# Interface mutations in an antibody Fv designed against a DUF5615 protein

The target was a bacterial DUF5615 domain-containing protein, and the sequence used may represent only one domain of it. The site spanned helices and neighbouring loops, where aromatic and aliphatic side chains lay among charged ones.

Target sequence: MSPKYLIDVNLPYYFSFWNNPEYIHQLDIERTAKDSDIWSYAQRGAMTIVTKDSDFSNRMLVSLPPPRVIHFRVGNITMKAFHSLVAGIWNEAIELSENYKLVVIFDDKIEAFN

Starting Fv: VH: QVQLVQSGAEVKKPGASVKVSCKASGYAFILFQMHWVRQAPGQGLEWMGRIAIFFNKIKYAPRLQDRVTMTRDTSTSTVYMELSSLRSEDTAVYYCARLQSFFYPDYWGQGTTVTVSS VL: DVVMTQSPLSLPVTLGQPASISCKSSQSLLDLQGVRALHWFQQRPGQSPRRLIYKASNRDSGVPDRFSGSGSGTDFTLKISRVEAEDVGVYYCMQDLNGIGTFGQGTRLEIK

A model of the two together, with the target as the first chain:
């Protein structure tokens, strides 16, 4: 089984929505990798990068998949609020990411880009 | 199926070097880490180091870092561990292991016996 | 350097009874995300090691649910709720907080 999603180091490690073999967390690969190396790793593995970092989404806008990007563009919110947000939208975000190179998740909407 | 196949047993004299290979198959080699662990006769496990394959980033056990070198060859899906300036206390079984998150079963090589004797 | 201390070093157990193995570290194994960098391994006689527990409490795939891990900070415990004959072997804790691994001395589990 190869992972499909790479969870960025700044997102939670223990999280019910990425608690299965489709996901690999950066902490379990290389904690201190540069963003450019993370991009290349995800590209090599044909993965979707899940991140809070706009540098990945900005790069995705001018690149071809792989990789793909799911970008959480939310403000400072509690873990409880983050869990509630993800619970409401995660299935939709994953489905959109199958067809769009970039998915951006806001507090109140999701946007998808090719 | 995931397999880690190590090179054969070695007998060395003190002061020599040994290079043990571990060939991986059955999984996306470049996406994972590889660890080296040794076990002297009748003793416990000693962690030697870890290489993050894609990144080519290595962490060594401080006690061994002056004598151990880990490398990888992505074209043959093989990792190498070289231990120099061998001493009798380096006599051990040397294992390579793919150790990842709990979603990915660990796999261990069959072990390579290195004997250092005068 | 992080020192890992296991107790007991020898653990005879009656079949069907629980077993508990302690592992203590010389420093906290809790990282900035609250993840505990402590793992448990089993080595049956004549075999390569096998990981049982990852990151203190996460049971590896295919590991029976009678194995559980707990603890935080510096004190960790591996429990076997009902010991079976196949559980004979040596059990090791291992930390890798900063990417540098250290095994404990091992605990030899035997059936009385």
């Amino acid at each position: 089984m190869s992972p499909k999603y790479l969870i960025d180091v700044n997102l939670p490690y223990y999280f019910s929505f990425w608690n299965n073999p489709e996901y690999i967390h950066q902490l379990d690969i290389e904690r201190t990798a540069k963003d450019s190396d993370i991009w290349s790793y995800a590209q090599r593995g044909a993965m979707t990068i899940v991140t809070k970092d706009s540098d990945f989404s900005n790069r995705m806008l001018v690149s071809l998949p792989p990789p793909r990007v799911i970008h959480f563009r939310v403000g400072n919110i509690t873990m409880k609020a983050f869990h509630s947000l993800v619970a409401g939208i995660w299935n939709e975000a994953i489905e959109l990411s199958e067809n769009y190179k970039l998915v951006v998740i806001f507090d109140d909407k999701i946007e998808a880009f090719n | 199926q995931v397999q880690l196949v190590q090179s054969g047993a070695e007998v060395k004299k003190p002061g020599a070097s040994v290079k043990v290979s571990c060939k991986a198959s059955g999984y996306a080699f470049i996406l994972f880490q590889m660890h080296w662990v040794r076990q002297a006769p009748g003793q416990g496990l000693e962690w030697m180091g870890r290489i993050a394959i894609f990144f080519n980033k290595i962490k060594y056990a401080p006690r061994l870092q002056d004598r151990v070198t880990m490398t990888r060859d992505t074209s043959t899906s093989t990792v190498y561990m070289e231990l120099s300036s061998l001493r009798s206390e380096d006599t051990a079984v040397y294992y390579c292991a793919r150790l990842q998150s709990f979603f990915y079963p660990d796999y261990w090589g069959q072990g390579t016996t290195v004997t250092v004797s005068s | 350097d992080v020192v890992m201390t296991q107790s007991p070093l020898s653990l005879p157990v009656t079949l069907g009874q629980p077993a508990s193995i302690s592992c203590k570290s010389s420093q906290s194994l809790l990282d900035l995300q609250g993840v505990r960098a402590l793992h448990w391994f089993q080595q049956r006689p004549g075999q390569s090691p096998r990981r049982l527990i990852y990151k203190a409490s996460n049971r590896d795939s295919g590991v029976p649910d009678r194995f559980s891990g707990s603890g935080s900070g510096t004190d960790f415990t591996l429990k076997i709720s009902r010991v079976e004959a196949e559980d004979v072997g040596v059990y090791y804790c291992m930390q890798d907080l900063n990417g540098i691994g250290t095994f404990g001395q091992g605990t030899r589990l035997e059936i009385k």

All structures, and every gain or loss in binding, came from computation and not from experiment. Binder residues carry the prefix H: or L: for the heavy or light chain, and target residues have no prefix. Numbering is sequential along each chain and follows no antibody scheme. Each candidate was made from, and compared with, the best design so far, called the parent.

In the starting model, CDR-H1 and CDR-H2 met the target around Y41, and CDR-H2 also reached I29 and E30. CDR-H3 lay against D28 and the loop from N19 to P21, while the light chain's contacts included Y13, Y14 and R31.

## H:F54L+H:F102S

The candidate carrying H:F54L+H:F102S came out far behind the parent in the prediction. In CDR-H2, H:F54 had rested against S40, Y41 and R44, whereas H:F102 in CDR-H3 had only grazed N19. The mutant could not be placed reliably on the target, so its contacts were unknown. Loss of the more engaged ring was the likelier cause, although this pair could not separate the two mutations.

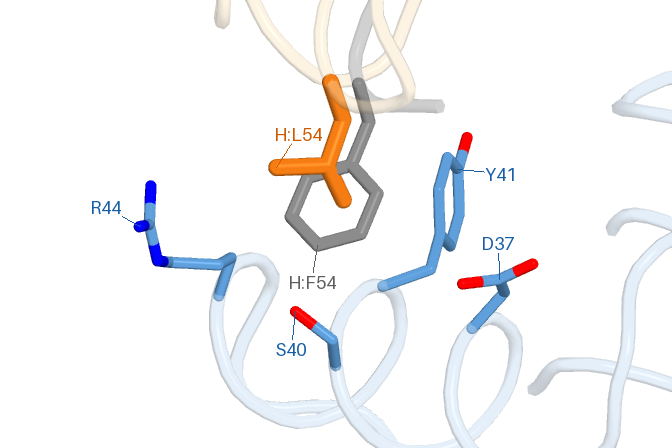
Close-up of H:F54L, with the old side chain in gray, the new one in orange and target residues D37, S40, Y41 and R44 in blue. The close-ups each come from a single predicted structure, whose polar contacts are dashed; the text counts only contacts that most of the models share.

## H:S101M+H:F103G

With H:S101M+H:F103G, the Fv was more likely to bind, by the model, and became the new parent. Within CDR-H3, methionine lay against D28 as serine had, while glycine kept only a marginal contact with P21 where phenylalanine had covered N19, N20 and P21. The intervening H:F102 now met Y13, N20 and H25, although H:Q100 and L:Y54 lost their hydrogen bonds to D28. A flexible glycine may have let the loop settle differently, but neither mutation was tested alone.

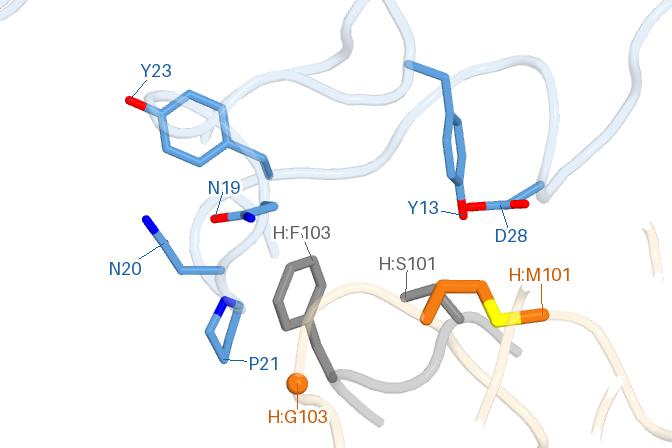
H:S101M+H:F103G with target residues Y13, N19, N20, P21 and D28.

## H:F55L+H:Y104I

H:F55L+H:Y104I left the design much less likely to bind, by the model. In the parent, H:F55 of CDR-H2 sat among I29, E30, A33, D37 and Y41, and H:Y104 of CDR-H3 lay on P21 and hydrogen-bonded to its backbone. No dependable binding arrangement emerged for the candidate. Both replacements were hydrophobic, which suggested that hydrophobicity alone was insufficient at one or both positions.

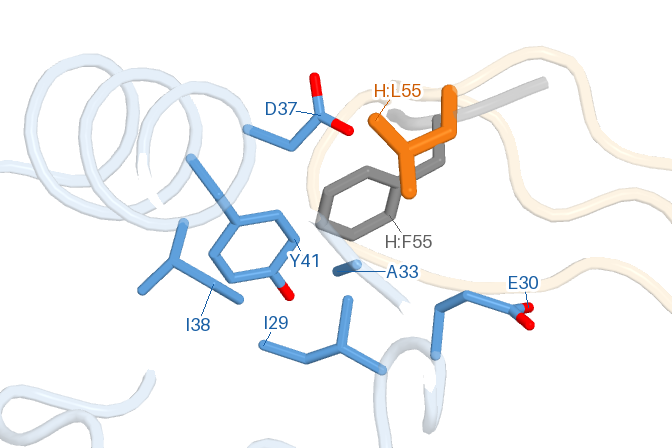
H:F55L with target residues I29, E30, A33, D37, I38 and Y41.

## H:F55S

The single mutation H:F55S also fell far behind in the prediction. The complex was again too uncertain for its contacts to be read, but here the loss could be assigned to one position. A small, polar serine probably could not fill the space that phenylalanine had occupied between I29, A33 and Y41.

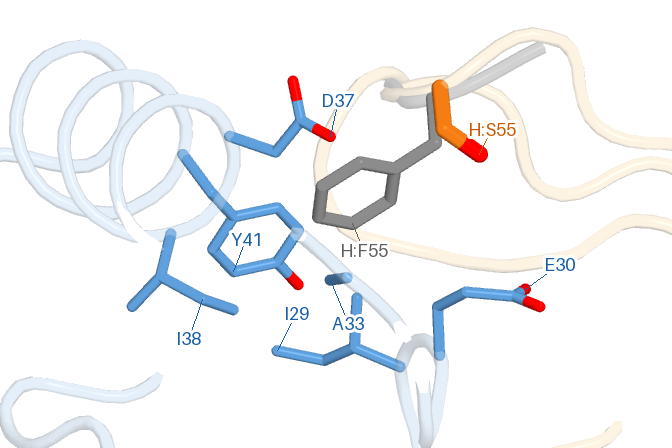
H:F55S beside I29, E30, A33, D37, I38 and Y41 of the target.

## L:Y54N

The framework mutation L:Y54N came out about level with the parent in the prediction and was not retained. The tyrosine had only brushed Y13 in this parent, and asparagine made no persistent contact. Elsewhere, H:F102 exchanged N20 and H25 for Y14, and H:F32 lost contact with P3. A ring so peripheral apparently contributed little.

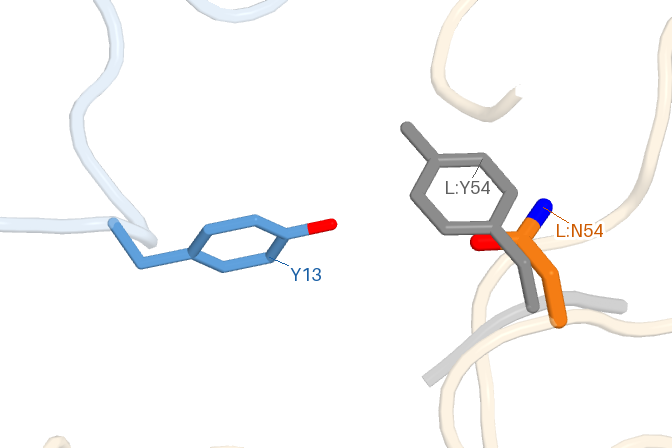
L:Y54N with target residue Y13.

## H:F54T

By the model, H:F54T made binding far less likely. Threonine still touched Y41 but no longer reached S40 or R44. CDR-H1 also lost its contacts with P3 and a hydrogen bond to the D28 backbone, and new CDR-H3 contacts with P21 and D28 evidently did not compensate. The short, branched side chain seemed unable to span the helix surface as a flat ring had.

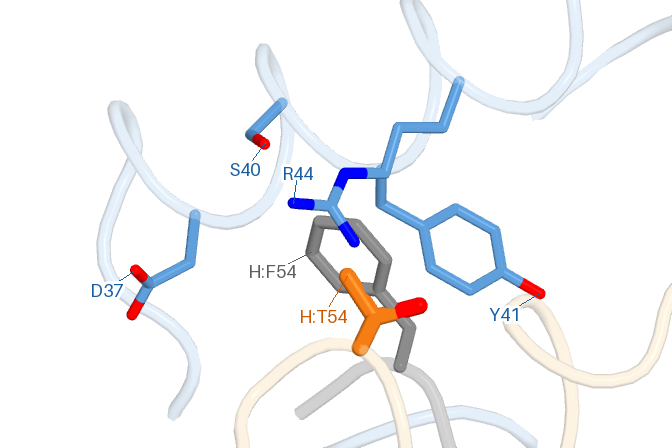
H:F54T with target residues D37, S40, Y41 and R44.

## H:F32W+L:D31Y

The pair H:F32W+L:D31Y came out behind the parent in the prediction. In CDR-H1, phenylalanine had lain against P3, whereas the larger tryptophan only skimmed M1. In CDR-L1, tyrosine rested on R31 but could not reproduce the salt bridge that aspartate had made with it. Either a poorer fit near P3 or the missing charge pair could have accounted for the decline.

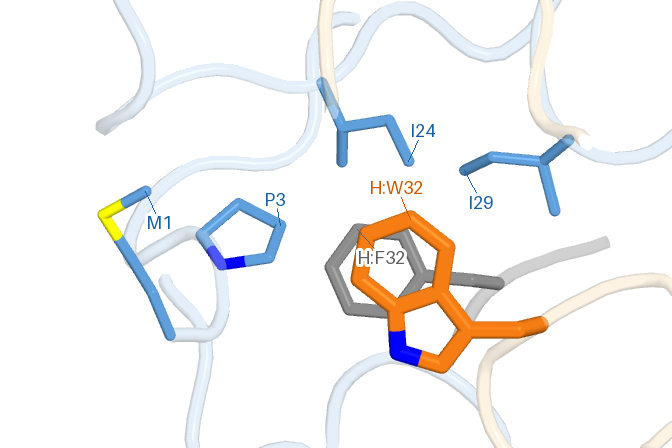
H:F32W with target residues M1, P3, I24 and I29.

## H:L31F

H:L31F came out ahead in the prediction and was carried forward. This CDR-H1 position kept its backbone hydrogen bond to Y41 and its packing with Y41, G45 and M47, while giving up P3 and gaining S2 and R44. Nearby, H:A28 also reached S2, although H:Q33 lost a hydrogen bond to the D28 backbone. The broader ring probably covered the end of the target helix more fully than leucine had.

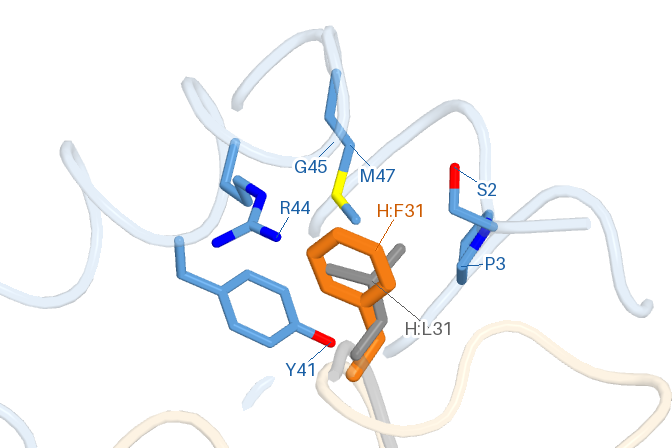
H:L31F among target residues S2, P3, Y41, R44, G45 and M47.

## H:F31D

At the same position, H:F31D gave a candidate that the model rated far less likely to bind than the new parent. Aspartate preserved the backbone hydrogen bond and packing with Y41 but lost S2, R44, G45 and M47, and it formed no salt bridge with R44. Together with the leucine comparison, this suggested that the site rewarded nonpolar surface and accommodated a short, charged group poorly.

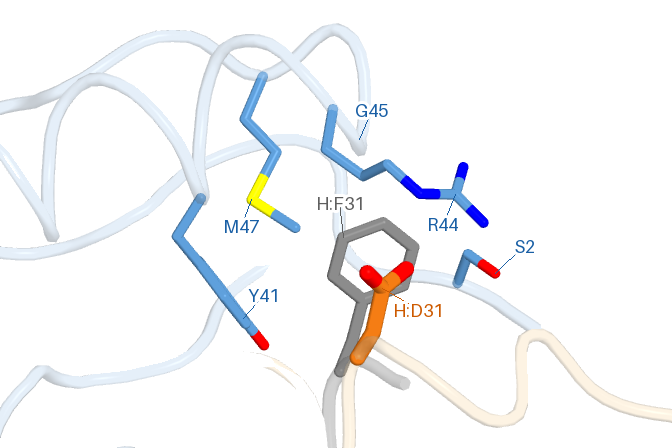
H:F31D with target residues S2, Y41, R44, G45 and M47.

## H:R50N+H:F102H

H:R50N+H:F102H left the predicted likelihood of binding essentially unchanged, and the parent was kept. Asparagine in CDR-H2 lost the salt bridge from H:R50 to E30 and found no stable replacement. In CDR-H3, where phenylalanine had lain against Y13, Y14 and N19, histidine stayed on Y13 and hydrogen-bonded to Y13 and N19. The new bonds may have offset the lost salt bridge, or both mutations may have mattered little.

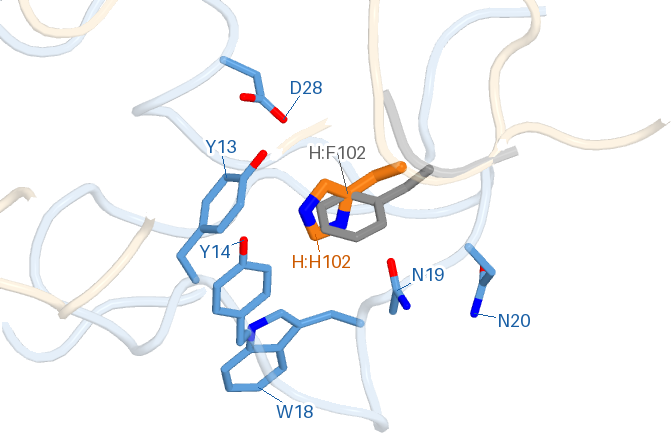
H:F102H with target residues including Y13, Y14, N19 and N20.

## L:G99D

The candidate with L:G99D was more likely to bind, by the model, and replaced the parent. Glycine at this CDR-L3 position had made no lasting target contact, and aspartate came only into glancing contact with R31. In the heavy chain, H:A28 gained M1, and H:Q33 packed against I29 and recovered its hydrogen bond to the D28 backbone. Attraction to the positive R31 or a small shift of the Fv could have helped, but the direct contact was too slight to explain the gain.

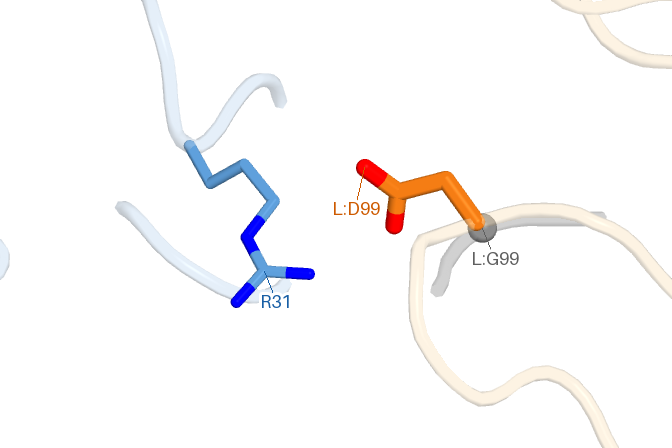
L:G99D with target residue R31.

## H:F54L

On its own, H:F54L came out far behind the parent in the prediction. Like threonine, leucine retained Y41 and lost S40 and R44. The recently gained contacts of H:A28 and H:Q33 disappeared, and L:D99 lay close to the similarly charged E30. Since both polar and aliphatic replacements fared badly, the reach and flat shape of phenylalanine appeared to matter.

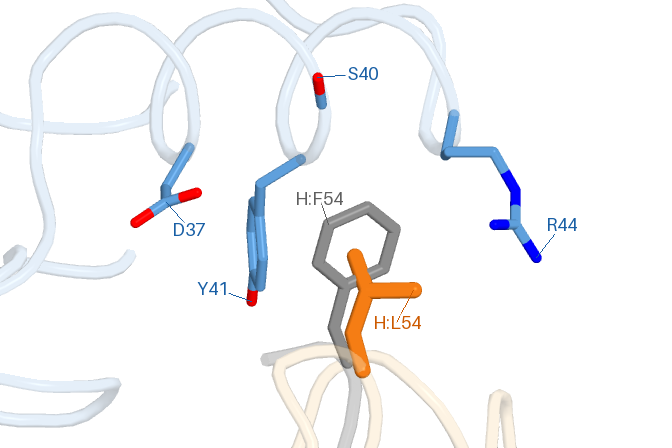
H:F54L beside D37, S40, Y41 and R44 of the target.

## H:Q100G

H:Q100G lowered the modelled likelihood of binding. The CDR-H3 glutamine had made only light contact with I24 and D28; glycine made no sustained contact, and H:M101 settled against those residues instead. These changes did not readily explain the loss, though the glutamine may have helped to support the loop's shape.

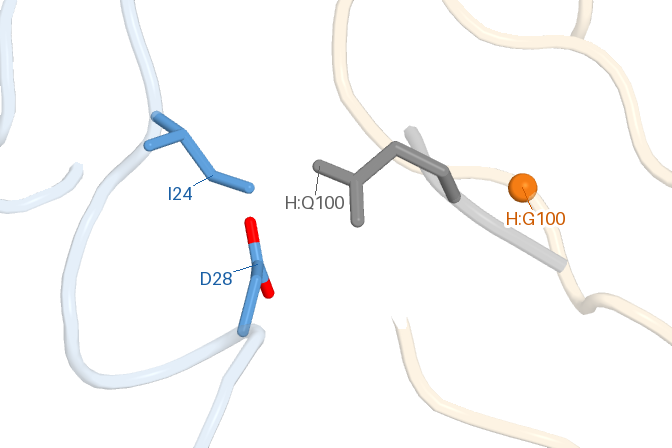
H:Q100G with target residues I24 and D28.

## H:F55N

The prediction placed H:F55N far behind the parent. Phenylalanine had contacted I29, E30, A33, D37, I38 and Y41, of which asparagine kept only E30. CDR-H1 also lost contacts with the target's N-terminal residues, and L:D99 again approached E30. As with serine, a small polar group seemed a poor match for a patch formed partly by isoleucine, alanine and tyrosine.

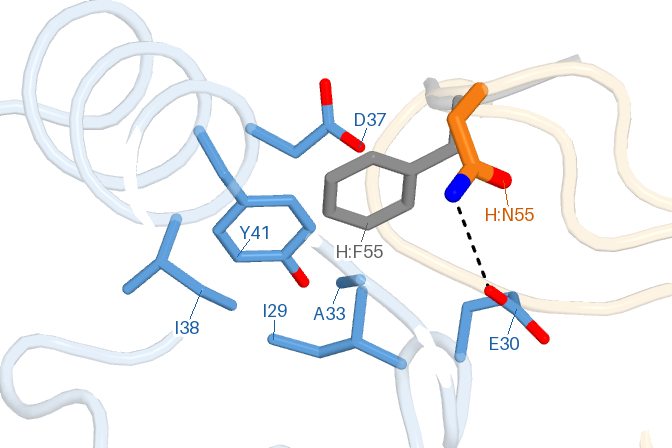
H:F55N with target residues I29, E30, A33, D37, I38 and Y41.

## H:F55L+H:Y104F

Combining H:F55L+H:Y104F made the Fv less likely to bind, by the model. Leucine touched E30 and D37 but lost I29, A33, I38 and Y41. H:F104 remained against P21 but, lacking a hydroxyl, could not hydrogen-bond to its backbone. The decline was smaller than with H:F55L+H:Y104I, perhaps because a ring remained at H:104, although the two candidates had different parents.

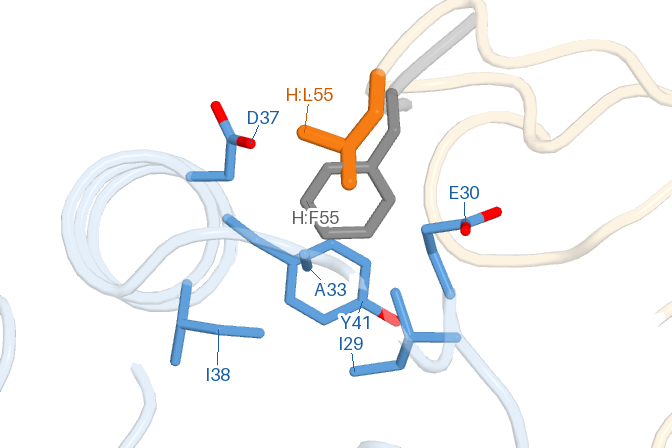
H:F55L among target residues I29, E30, A33, D37, I38 and Y41.

## H:Q100E+L:Q33W

H:Q100E+L:Q33W trailed the parent in the prediction. Glutamate brushed I24 and D28 much as glutamine had, but brought a negative charge near the acidic D28. In CDR-L1, L:Q33 had hydrogen-bonded to the backbones of V9, L11 and Y13; tryptophan kept only the bond to V9 while packing against V9 and L27. Charge repulsion, lost backbone bonding or both may have outweighed the added packing.

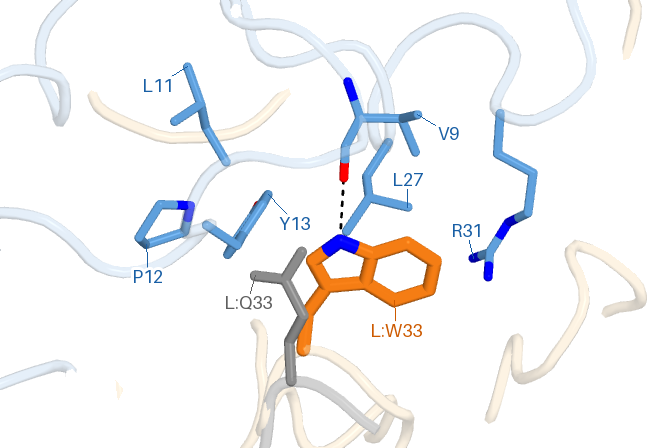
L:Q33W with target residues including V9, L11, Y13 and L27.

## The design carrying H:L31F+H:S101M+H:F103G+L:G99D

The best design was the candidate that added L:G99D to H:S101M+H:F103G and H:L31F. It came out far ahead of the starting Fv in the prediction, and its interface was modelled with confidence.

Final Fv: VH: QVQLVQSGAEVKKPGASVKVSCKASGYAFIFFQMHWVRQAPGQGLEWMGRIAIFFNKIKYAPRLQDRVTMTRDTSTSTVYMELSSLRSEDTAVYYCARLQMFGYPDYWGQGTTVTVSS VL: DVVMTQSPLSLPVTLGQPASISCKSSQSLLDLQGVRALHWFQQRPGQSPRRLIYKASNRDSGVPDRFSGSGSGTDFTLKISRVEAEDVGVYYCMQDLNDIGTFGQGTRLEIK

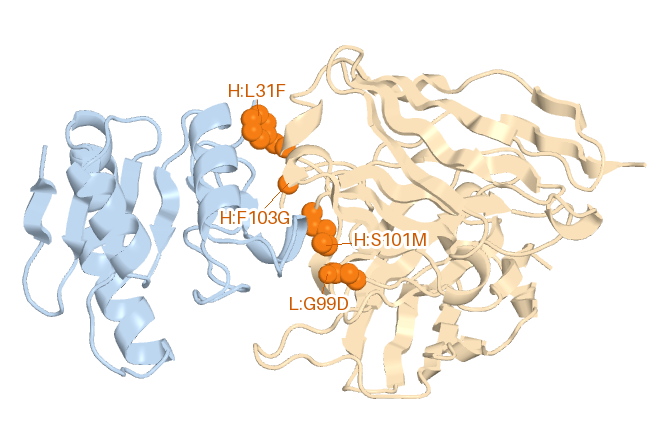
The whole final complex, with the target in pale blue, the binder in pale orange and the side chains that differ from the start as orange spheres.

Above all, the predictions favoured phenylalanines at H:31, H:54 and H:55, grouped around Y41. H:F31 covered the helix end at G45 and M47, H:F54 extended across S40 and R44, and H:F55 filled the patch beside I29, A33 and I38. Every smaller side chain examined at these positions, whether aliphatic, polar or acidic, belonged to a lower-ranked design.

Around this core, the predictions favoured methionine at H:101 together with glycine at H:103, glutamine at H:100, and aspartate at L:99 near R31. They also supported keeping H:F32 on P3, the salt bridge from L:D31 to R31, and the hydrogen bonds from L:Q33 and H:Y104 to the target backbone, although that evidence came only from paired mutations. L:Y54 was replaceable, as were H:R50 and H:F102 when changed together. By the model, the changes to avoid were chiefly any shrinking of the core rings and, less certainly, the exchange of well-placed polar groups for bulky aromatics.